A binder for this site on the Knr4/Smi1-like domain-containing protein from Chryseobacterium faces a mixed chemical problem. Aspartates, glutamates and arginines lie among aromatic rings and exposed backbone, so covering the nonpolar surface also means finding partners for polar groups that lose their water. The binder here is a nanobody of 124 residues. Every structure and effect described comes from computational prediction, and none is measured.

The target sequence: MDIPKDLAEFLYWVKERTEKIWSIEDDNYPKGFYGAKWQPLSEEQIVQIEQKYAVSFTPEHKEFLKILHATDKKEIVEYEDEGELVTEECIFFYNWLEHEKEIREVMKEPYEWMFSDIESVNKVWLRSWGIKPKSLEKRREIFNRWFSYVPALLPLAGTRFIVSNNHLRWRPVLSVRGSDIVIMGWDFRAYLLEEIRDHLDIYVSVFDEEYQMFYP

The starting nanobody: QVQLVESVGGLVQPGDSLRLSCAASGPFRRIGSYAWFRQVPGKEREFVSHIGVGGSKYYADSVEGRFTISRDSAKRTVYLQMNTLAPEDTAAYYCAARPFLAFSTTPGNEFDSWGQGTLVTVSS

In silico complex, binder last:
Amino acid sequence: MDIPKDLAEFLYWVKERTEKIWSIEDDNYPKGFYGAKWQPLSEEQIVQIEQKYAVSFTPEHKEFLKILHATDKKEIVEYEDEGELVTEECIFFYNWLEHEKEIREVMKEPYEWMFSDIESVNKVWLRSWGIKPKSLEKRREIFNRWFSYVPALLPLAGTRFIVSNNHLRWRPVLSVRGSDIVIMGWDFRAYLLEEIRDHLDIYVSVFDEEYQMFYP
Amino acid sequence: QVQLVESVGGLVQPGDSLRLSCAASGPFRRIGSYAWFRQVPGKEREFVSHIGVGGSKYYADSVEGRFTISRDSAKRTVYLQMNTLAPEDTAAYYCAARPFLAFSTTPGNEFDSWGQGTLVTVSS
């Protein structure tokens, strides 16, 4: 299979392939995605969102928003809990027009969860922060100074974030759960190939060799 | 957990055809994709074929053009049509299945259900 390497061509390939797969009604297909469509944003909508949230999207993130963005349907997850079937609706990719509460909550999580790891059962303290002070106020001051150098992280899905700094050569997709940070993809193309591979109806052995994954 | 049962294999001559089937049973679990693997004693289990929820089919180079994977979703059954069999195709064949994953939790394709295996022998 010849998967496009150019990001825009790749994103259109993702759109066509996923929407084709989602048009198939099959008992084994994930509940909730039948007939789903991507809901791309206009350039004007992207500018309005940047102003509303006081954020700046990277070029690759803007291409994702313009071609894909979010779906008009949620994933329905099914599992067994104590012999009962449980069904839950899960947001797929965050919709910047419809999921404001969820986006604002998840945007706070890198700061809040990391600081919680410092102050709670995980008791995280980086070597570069020096000797851990006894005062909560001093610990927060050190953390805040360090955190001020962390590039902005913008949410894609779940706990997945893209590094939002155009001046960085390397802008991977990360999973951020407090101090537990995992690289989900070397770049955005690699991320999507792995993250949504079943929606793309592909098998890993056909992936481009430039595709990279890190395990926690 | 889904239970997978392969059809009986067999002893065949070079150039013969054989069709394997694998039926899934068990509670509530949706099956997203099926695969066939094979193992020659003393060697690592190797990939043979895969079929995804959208019907895309993938084959190992050694079997492409000779083997065909297919499925019947209503019967929860996957098939492997093996044509032009050769002695090097002698192995225990295993079917495997996994649910559809909206987001991957690990890289690669991992299968959580496996059949017991069925022996296919192609005489030398």

Residues are numbered sequentially along each chain, without an antibody numbering scheme. In the starting model, the binder's CDR3 lies along target residues E194 to H199, CDR2 meets target D201, and CDR1 reaches target E78, E80 and L85. Each variant is made from the template, meaning the best design so far.

Introduced into this binder, G52N is a large setback for predicted binding. G52 in CDR2 only grazes target D201, and with asparagine there the binder cannot be placed reliably. The next few binder residues hydrogen-bond to D201 through their backbone, so a side chain at 52 may crowd or reshape this turn. The template keeps glycine.

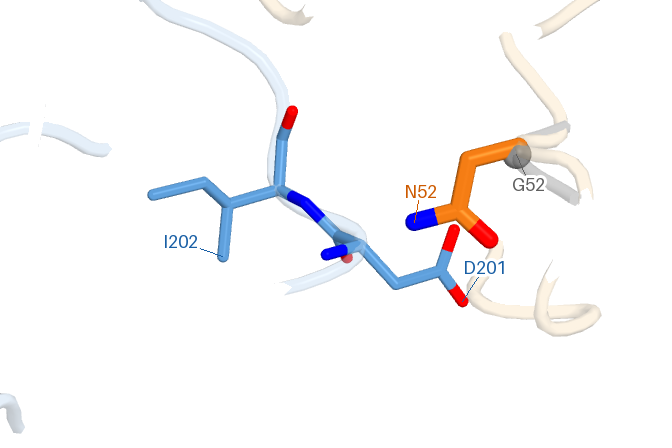
G52N is laid onto the earlier pose near target D201 and I202, with the old side chain gray, the new one orange and target residues blue. Each close-up shows one of several predicted models, with close polar atoms joined by dashes; only those that persist from model to model count as bonds in the text.

V53I with Y58S, set against the template, is predicted to bind more strongly. In CDR2, I53 keeps valine's contact with target Y29 and its backbone hydrogen bond to D201, while the longer side chain also reaches N28. S58 gives up most of the tyrosine's packing against target Y203. Elsewhere, binder E110 gains a salt bridge to target R197, and binder R71 loses one to D26. The added packing is a plausible benefit, though this variant cannot separate the edits. Both enter the template.

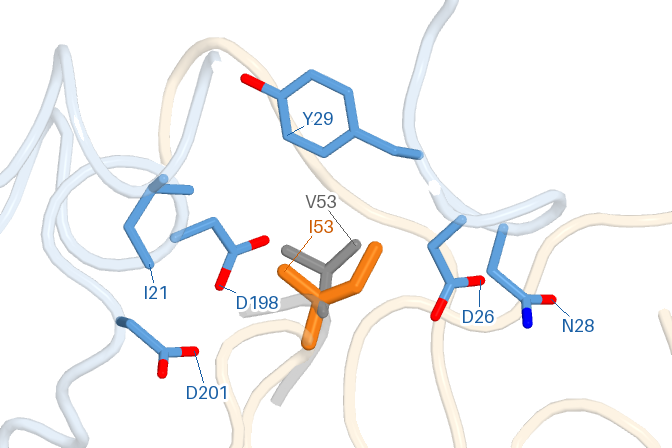
V53I is shown with target I21, D26, N28, Y29, D198 and D201.

For F28I, the computed effect on binding is strongly unfavorable. In this template, F28 in CDR1 has no lasting contact with the target, yet the isoleucine variant finds no convincing binding position. The contacts do not explain the loss, and F28 stays.

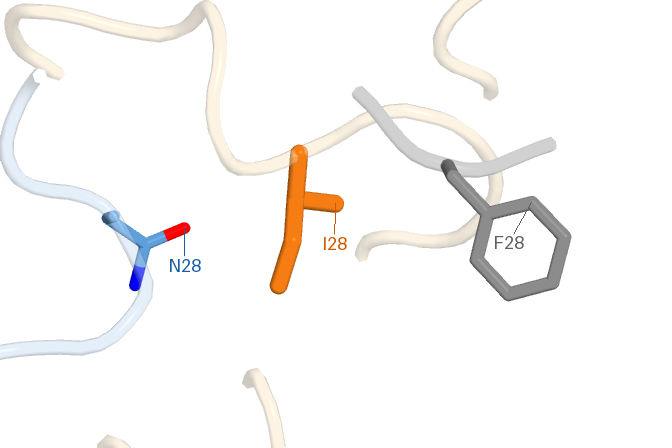
F28I is laid onto the earlier pose near target N28.

H50V and F103L, when placed in the template, shift predicted binding unfavorably. F103 in CDR3 sits in a largely nonpolar pocket formed by target F92, F93, A157, E195 and I196, and the smaller leucine no longer reaches I196. In CDR2, H50 rests against target Y203, whereas V50 meets V204. The whole binder shifts, gaining some contacts but losing those of its F47 with Y203, G55 with D201 and S56 with R17. Either edit could be responsible, and neither is kept.

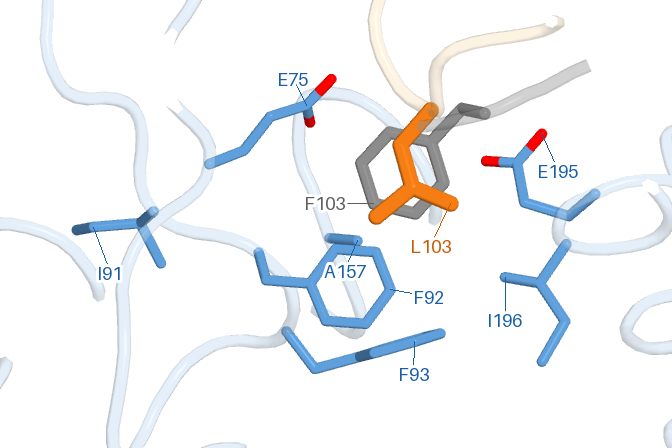
F103L is shown with target E75, I91, F92, F93, A157, E195 and I196.

The variant carrying G54Q and F100Y has a modelled affinity far below the template's. G54 in CDR2 makes a backbone hydrogen bond to target D201, and F100 in CDR3 nestles among target Y29, P30, D198 and H199. The variant has no dependable pose for comparison. Glutamine might strain the glycine turn, or the tyrosine hydroxyl might lack room or a partner. Both edits are dropped.

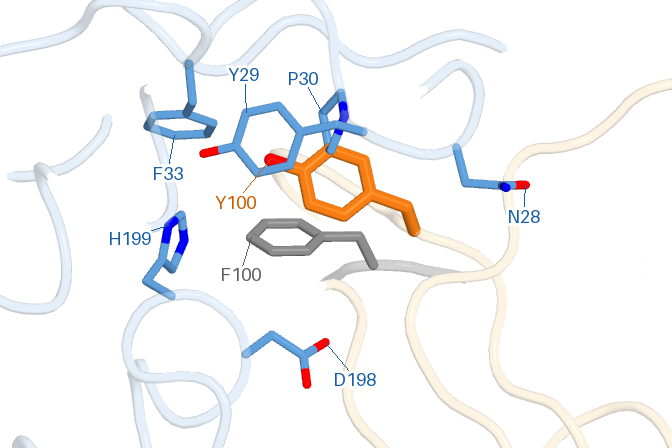
F100Y is laid onto the earlier pose among target N28, Y29, P30, F33, D198 and H199.

Should S104D and G108T be made, recognition of the target is expected to deteriorate sharply. In CDR3, S104 hydrogen-bonds with target R160, E194 and the backbone of E195, while G108 just brushes V206. The edited binder's placement is uncertain. An aspartate beside those glutamates would plausibly be repelled, although threonine at 108 could also distort the loop. The template is unchanged.

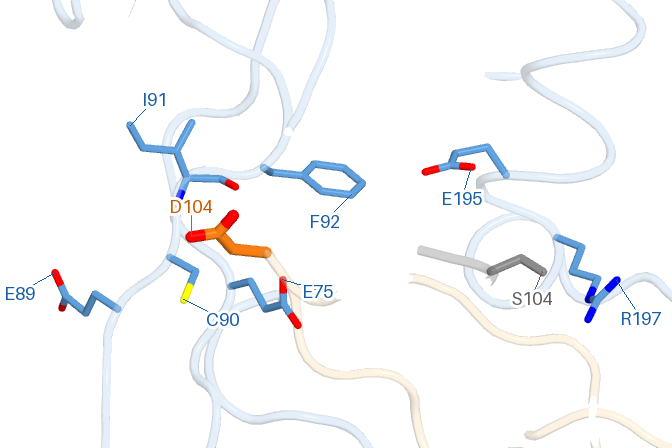
S104D is laid onto the earlier pose near target residues including E75, F92, E195 and R197.

Introduced together, I53N and A102V are a major setback for predicted binding. Binder I53 lies against target N28 and Y29, and A102 in CDR3 fits against F33 and E75 while its backbone bonds to H199. No trustworthy complex emerges with the edits. Asparagine may sacrifice nonpolar packing, and branched valine may be too bulky for the alanine's space. Neither is carried forward.

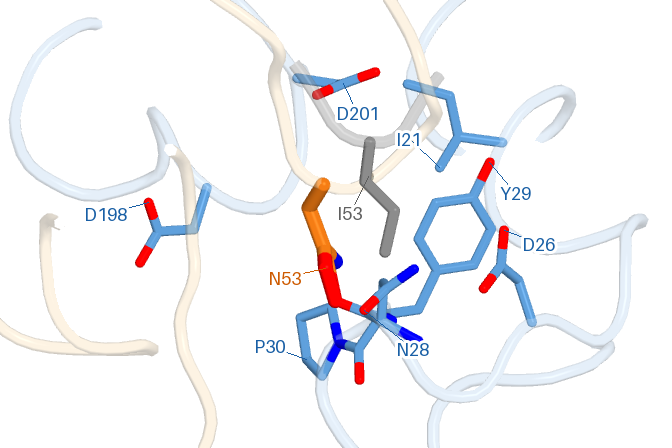
I53N is shown with target residues including N28, Y29, P30 and D201.

R29V, compared with the template, comes out stronger in predicted binding. R29 in CDR1 has no steady partner, and V29 only skims target N28. The larger changes lie elsewhere: binder F28 again packs against target E80 and L85, as it does in the starting model, and framework S73 gains a backbone hydrogen bond to N28. Salt bridges from binder R98 to target D198 and from E110 to R197 disappear. Valine may act indirectly, by helping CDR1 settle against the target. R29V joins the template.

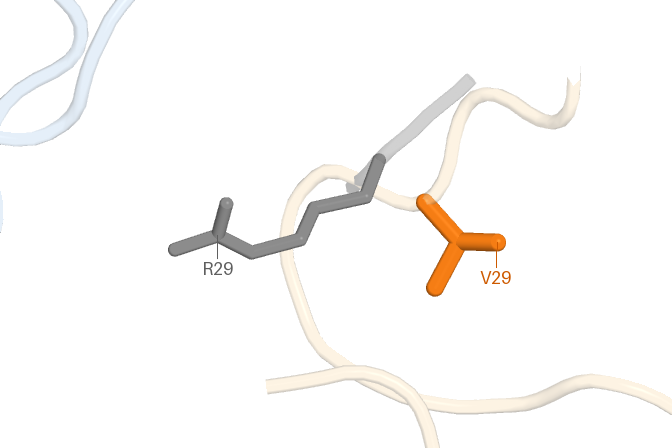
R29V is shown with no target residue close enough to be drawn.

For the reversion S58Y, the computed effect on binding is essentially null. Serine hardly reaches target Y203, whereas tyrosine lies against I202, Y203, V206 and F207. Binder R30 also gains contact with target K31, but I53 loses N28 and F111 loses Y203, so gains and losses may cancel. The result suggests that V53I supplies the earlier paired improvement, although the background now differs. S58 stays.

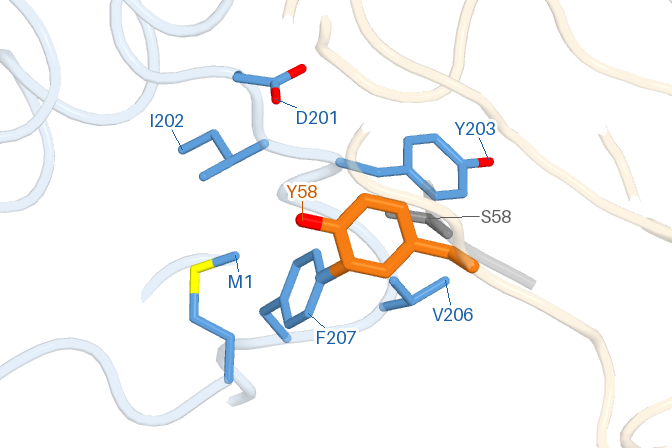
S58Y is shown with target M1, D201, I202, Y203, V206 and F207.

S56G and S58G, when placed in the template, leave predicted binding about where it was. S56 in CDR2 hydrogen-bonds to target R17 and D201, and glycine retains only a backbone bond to D201. G58 loses serine's faint touch on target Y203. Binder R98 regains its salt bridge to D198, while S104 loses a bond to the backbone of E195. The side chains at 56 and 58 appear dispensable, or their loss is compensated. The template keeps both serines.

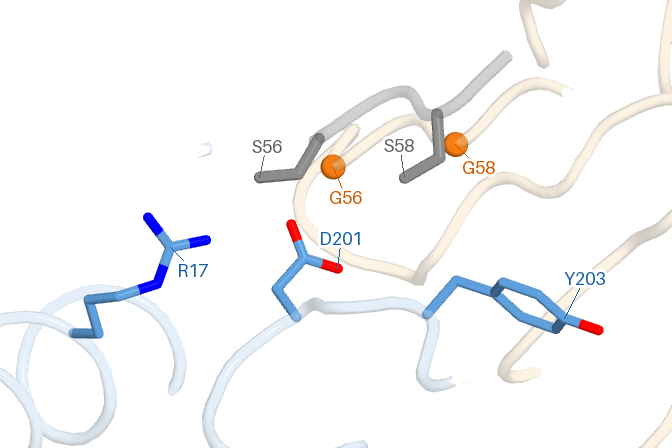
S56G and S58G are shown with target R17, D201 and Y203.

Variant F28I, now made beside V29, has decreased predicted affinity relative to the template. This time the phenylalanine rests on target E80 and L85, and isoleucine holds neither contact. Binder S73 also loses its backbone bond to N28, and polar contacts in CDR3 rearrange. A flat ring probably spans a gap that the shorter, branched side chain cannot, though that does not account for the earlier loss in a template where F28 has no partner. F28 is retained.

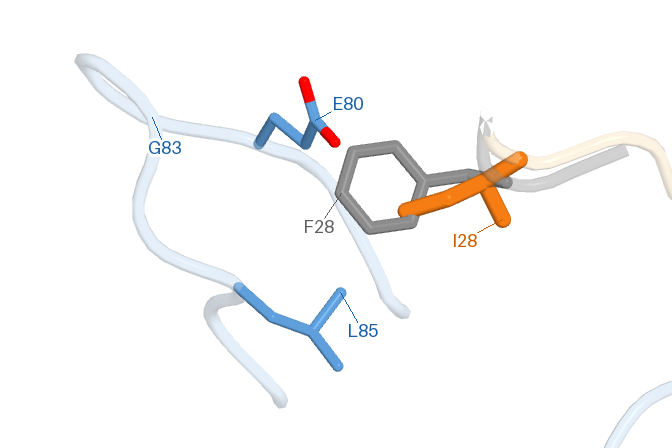
F28I is shown with target E80, G83 and L85.

Should P99K and F103T be made, modelled recognition of the target deteriorates greatly. Position 99 in CDR3 only grazes target D198, whether proline or lysine. T103 keeps contact with target F92 and E195 but gives up F93, A157 and I196. Binder R30 gains packing, while F28 loses E80 and A102 loses F33. Small, polar threonine probably underfills the pocket, but removing proline may also loosen the loop. Both edits are discarded.

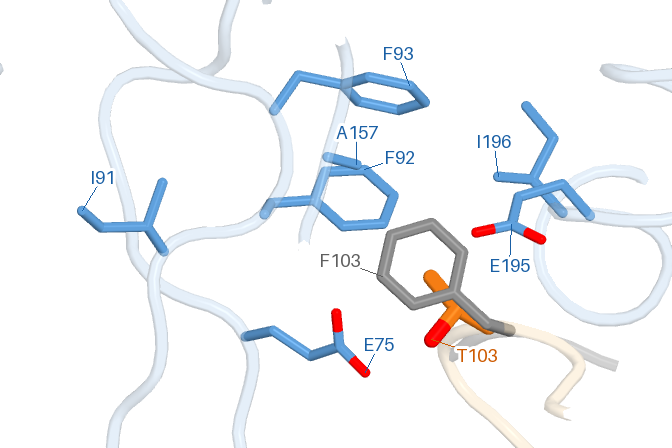
F103T is shown with target E75, I91, F92, F93, A157, E195 and I196.

Introduced into the template, S33A is a severe setback for predicted binding. S33 in CDR1 makes no persistent target contact, yet without its hydroxyl the binder has no reliable placement. The interface contacts offer no explanation, and a role in supporting the binder's own loops is only a possibility. Serine stays.

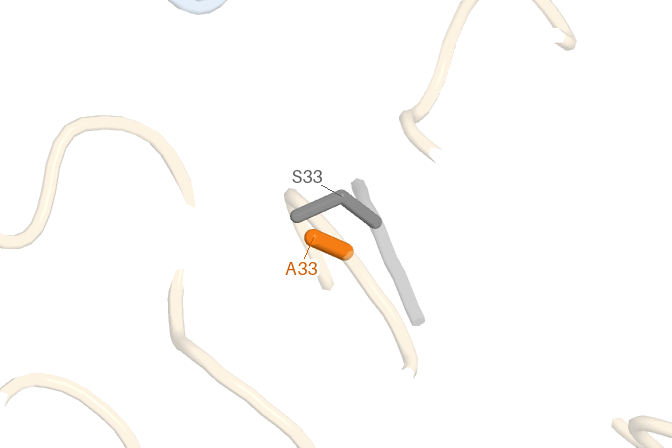
S33A is shown with no target residue close enough to be drawn.

G52D, set against the template, is predicted to bind far more weakly. Glycine's light contact with target D201 gives way to a complex that cannot be modelled with confidence. Charge repulsion could contribute, but neutral asparagine also fares badly here. The likelier shared cause is a lack of space or a backbone shape that needs glycine, which is kept.

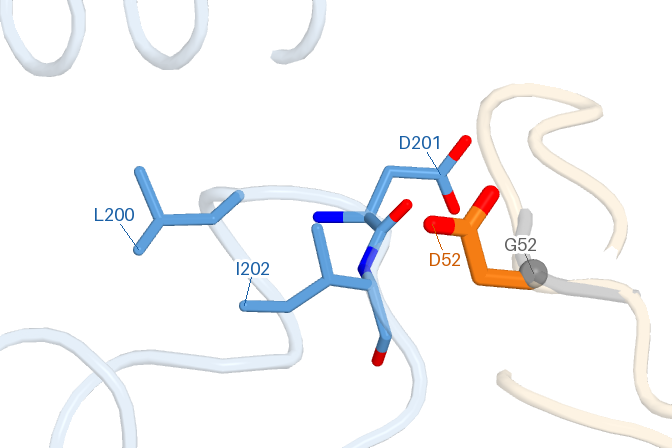
G52D is laid onto the earlier pose near target L200, D201 and I202.

For P99G, the computed effect on binding is unfavorable. Both residues make only marginal contact with target D198. Binder R98 and E110 recover their salt bridges to D198 and R197, while S104 loses a hydrogen bond to the backbone of target E195. Proline restricts its own backbone and may hold CDR3 in a useful shape, which neither glycine nor lysine would enforce. P99 remains.

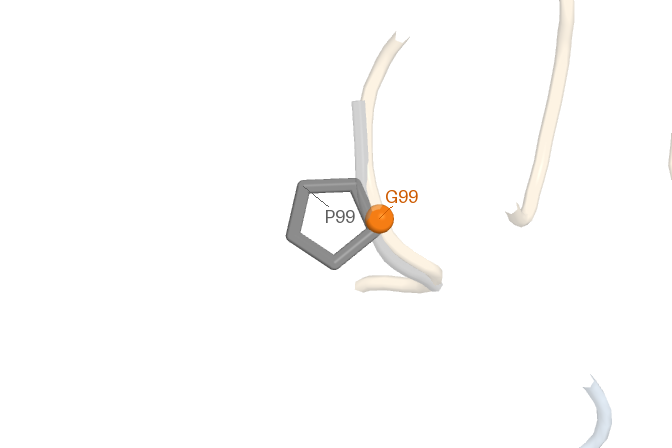
P99G is shown with no target residue close enough to be drawn.

The best design overall carries R29V, V53I and Y58S. Its predicted binding is far better than that of the starting nanobody, with moderate confidence in the modelled interface.

Its sequence: QVQLVESVGGLVQPGDSLRLSCAASGPFVRIGSYAWFRQVPGKEREFVSHIGIGGSKSYADSVEGRFTISRDSAKRTVYLQMNTLAPEDTAAYYCAARPFLAFSTTPGNEFDSWGQGTLVTVSS

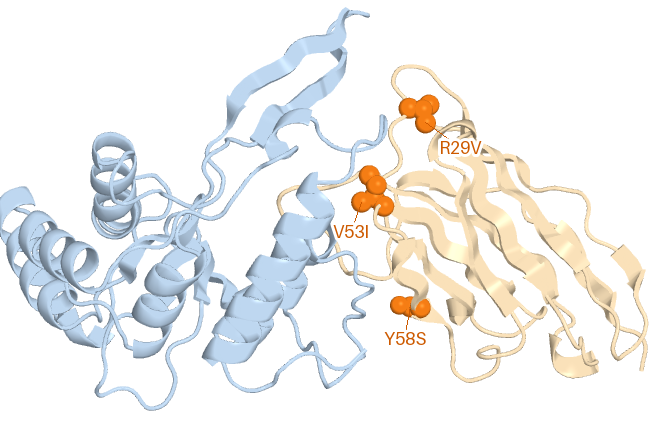
The final complex is shown with the target pale blue, the binder pale orange and the side chains from R29V, V53I and Y58S as orange spheres.

The predictions favor a binder whose CDR3 carries much of the interface: F103 in the pocket by target F92, F93 and I196, F100 against Y29 and P30, a small A102, and a neutral S104 bonding beside E194 and E195. These side-chain preferences are tentative, since each rests on paired edits. In CDR2, they favor glycine at 52, a nonpolar isoleucine at 53, and a turn that presents its backbone to target D201, while positions 56 and 58 allow more latitude. Binder F47, H50 and F111 cover target Y203, and in CDR1 the favored arrangement is an aromatic F28 against E80 and L85, with valine at 29.

The predictions argue against asparagine or aspartate at binder position 52 and, less certainly, against a smaller residue at 103 or an acid at 104. They also favor keeping S33 and P99, which matter despite having little or no contact with the target.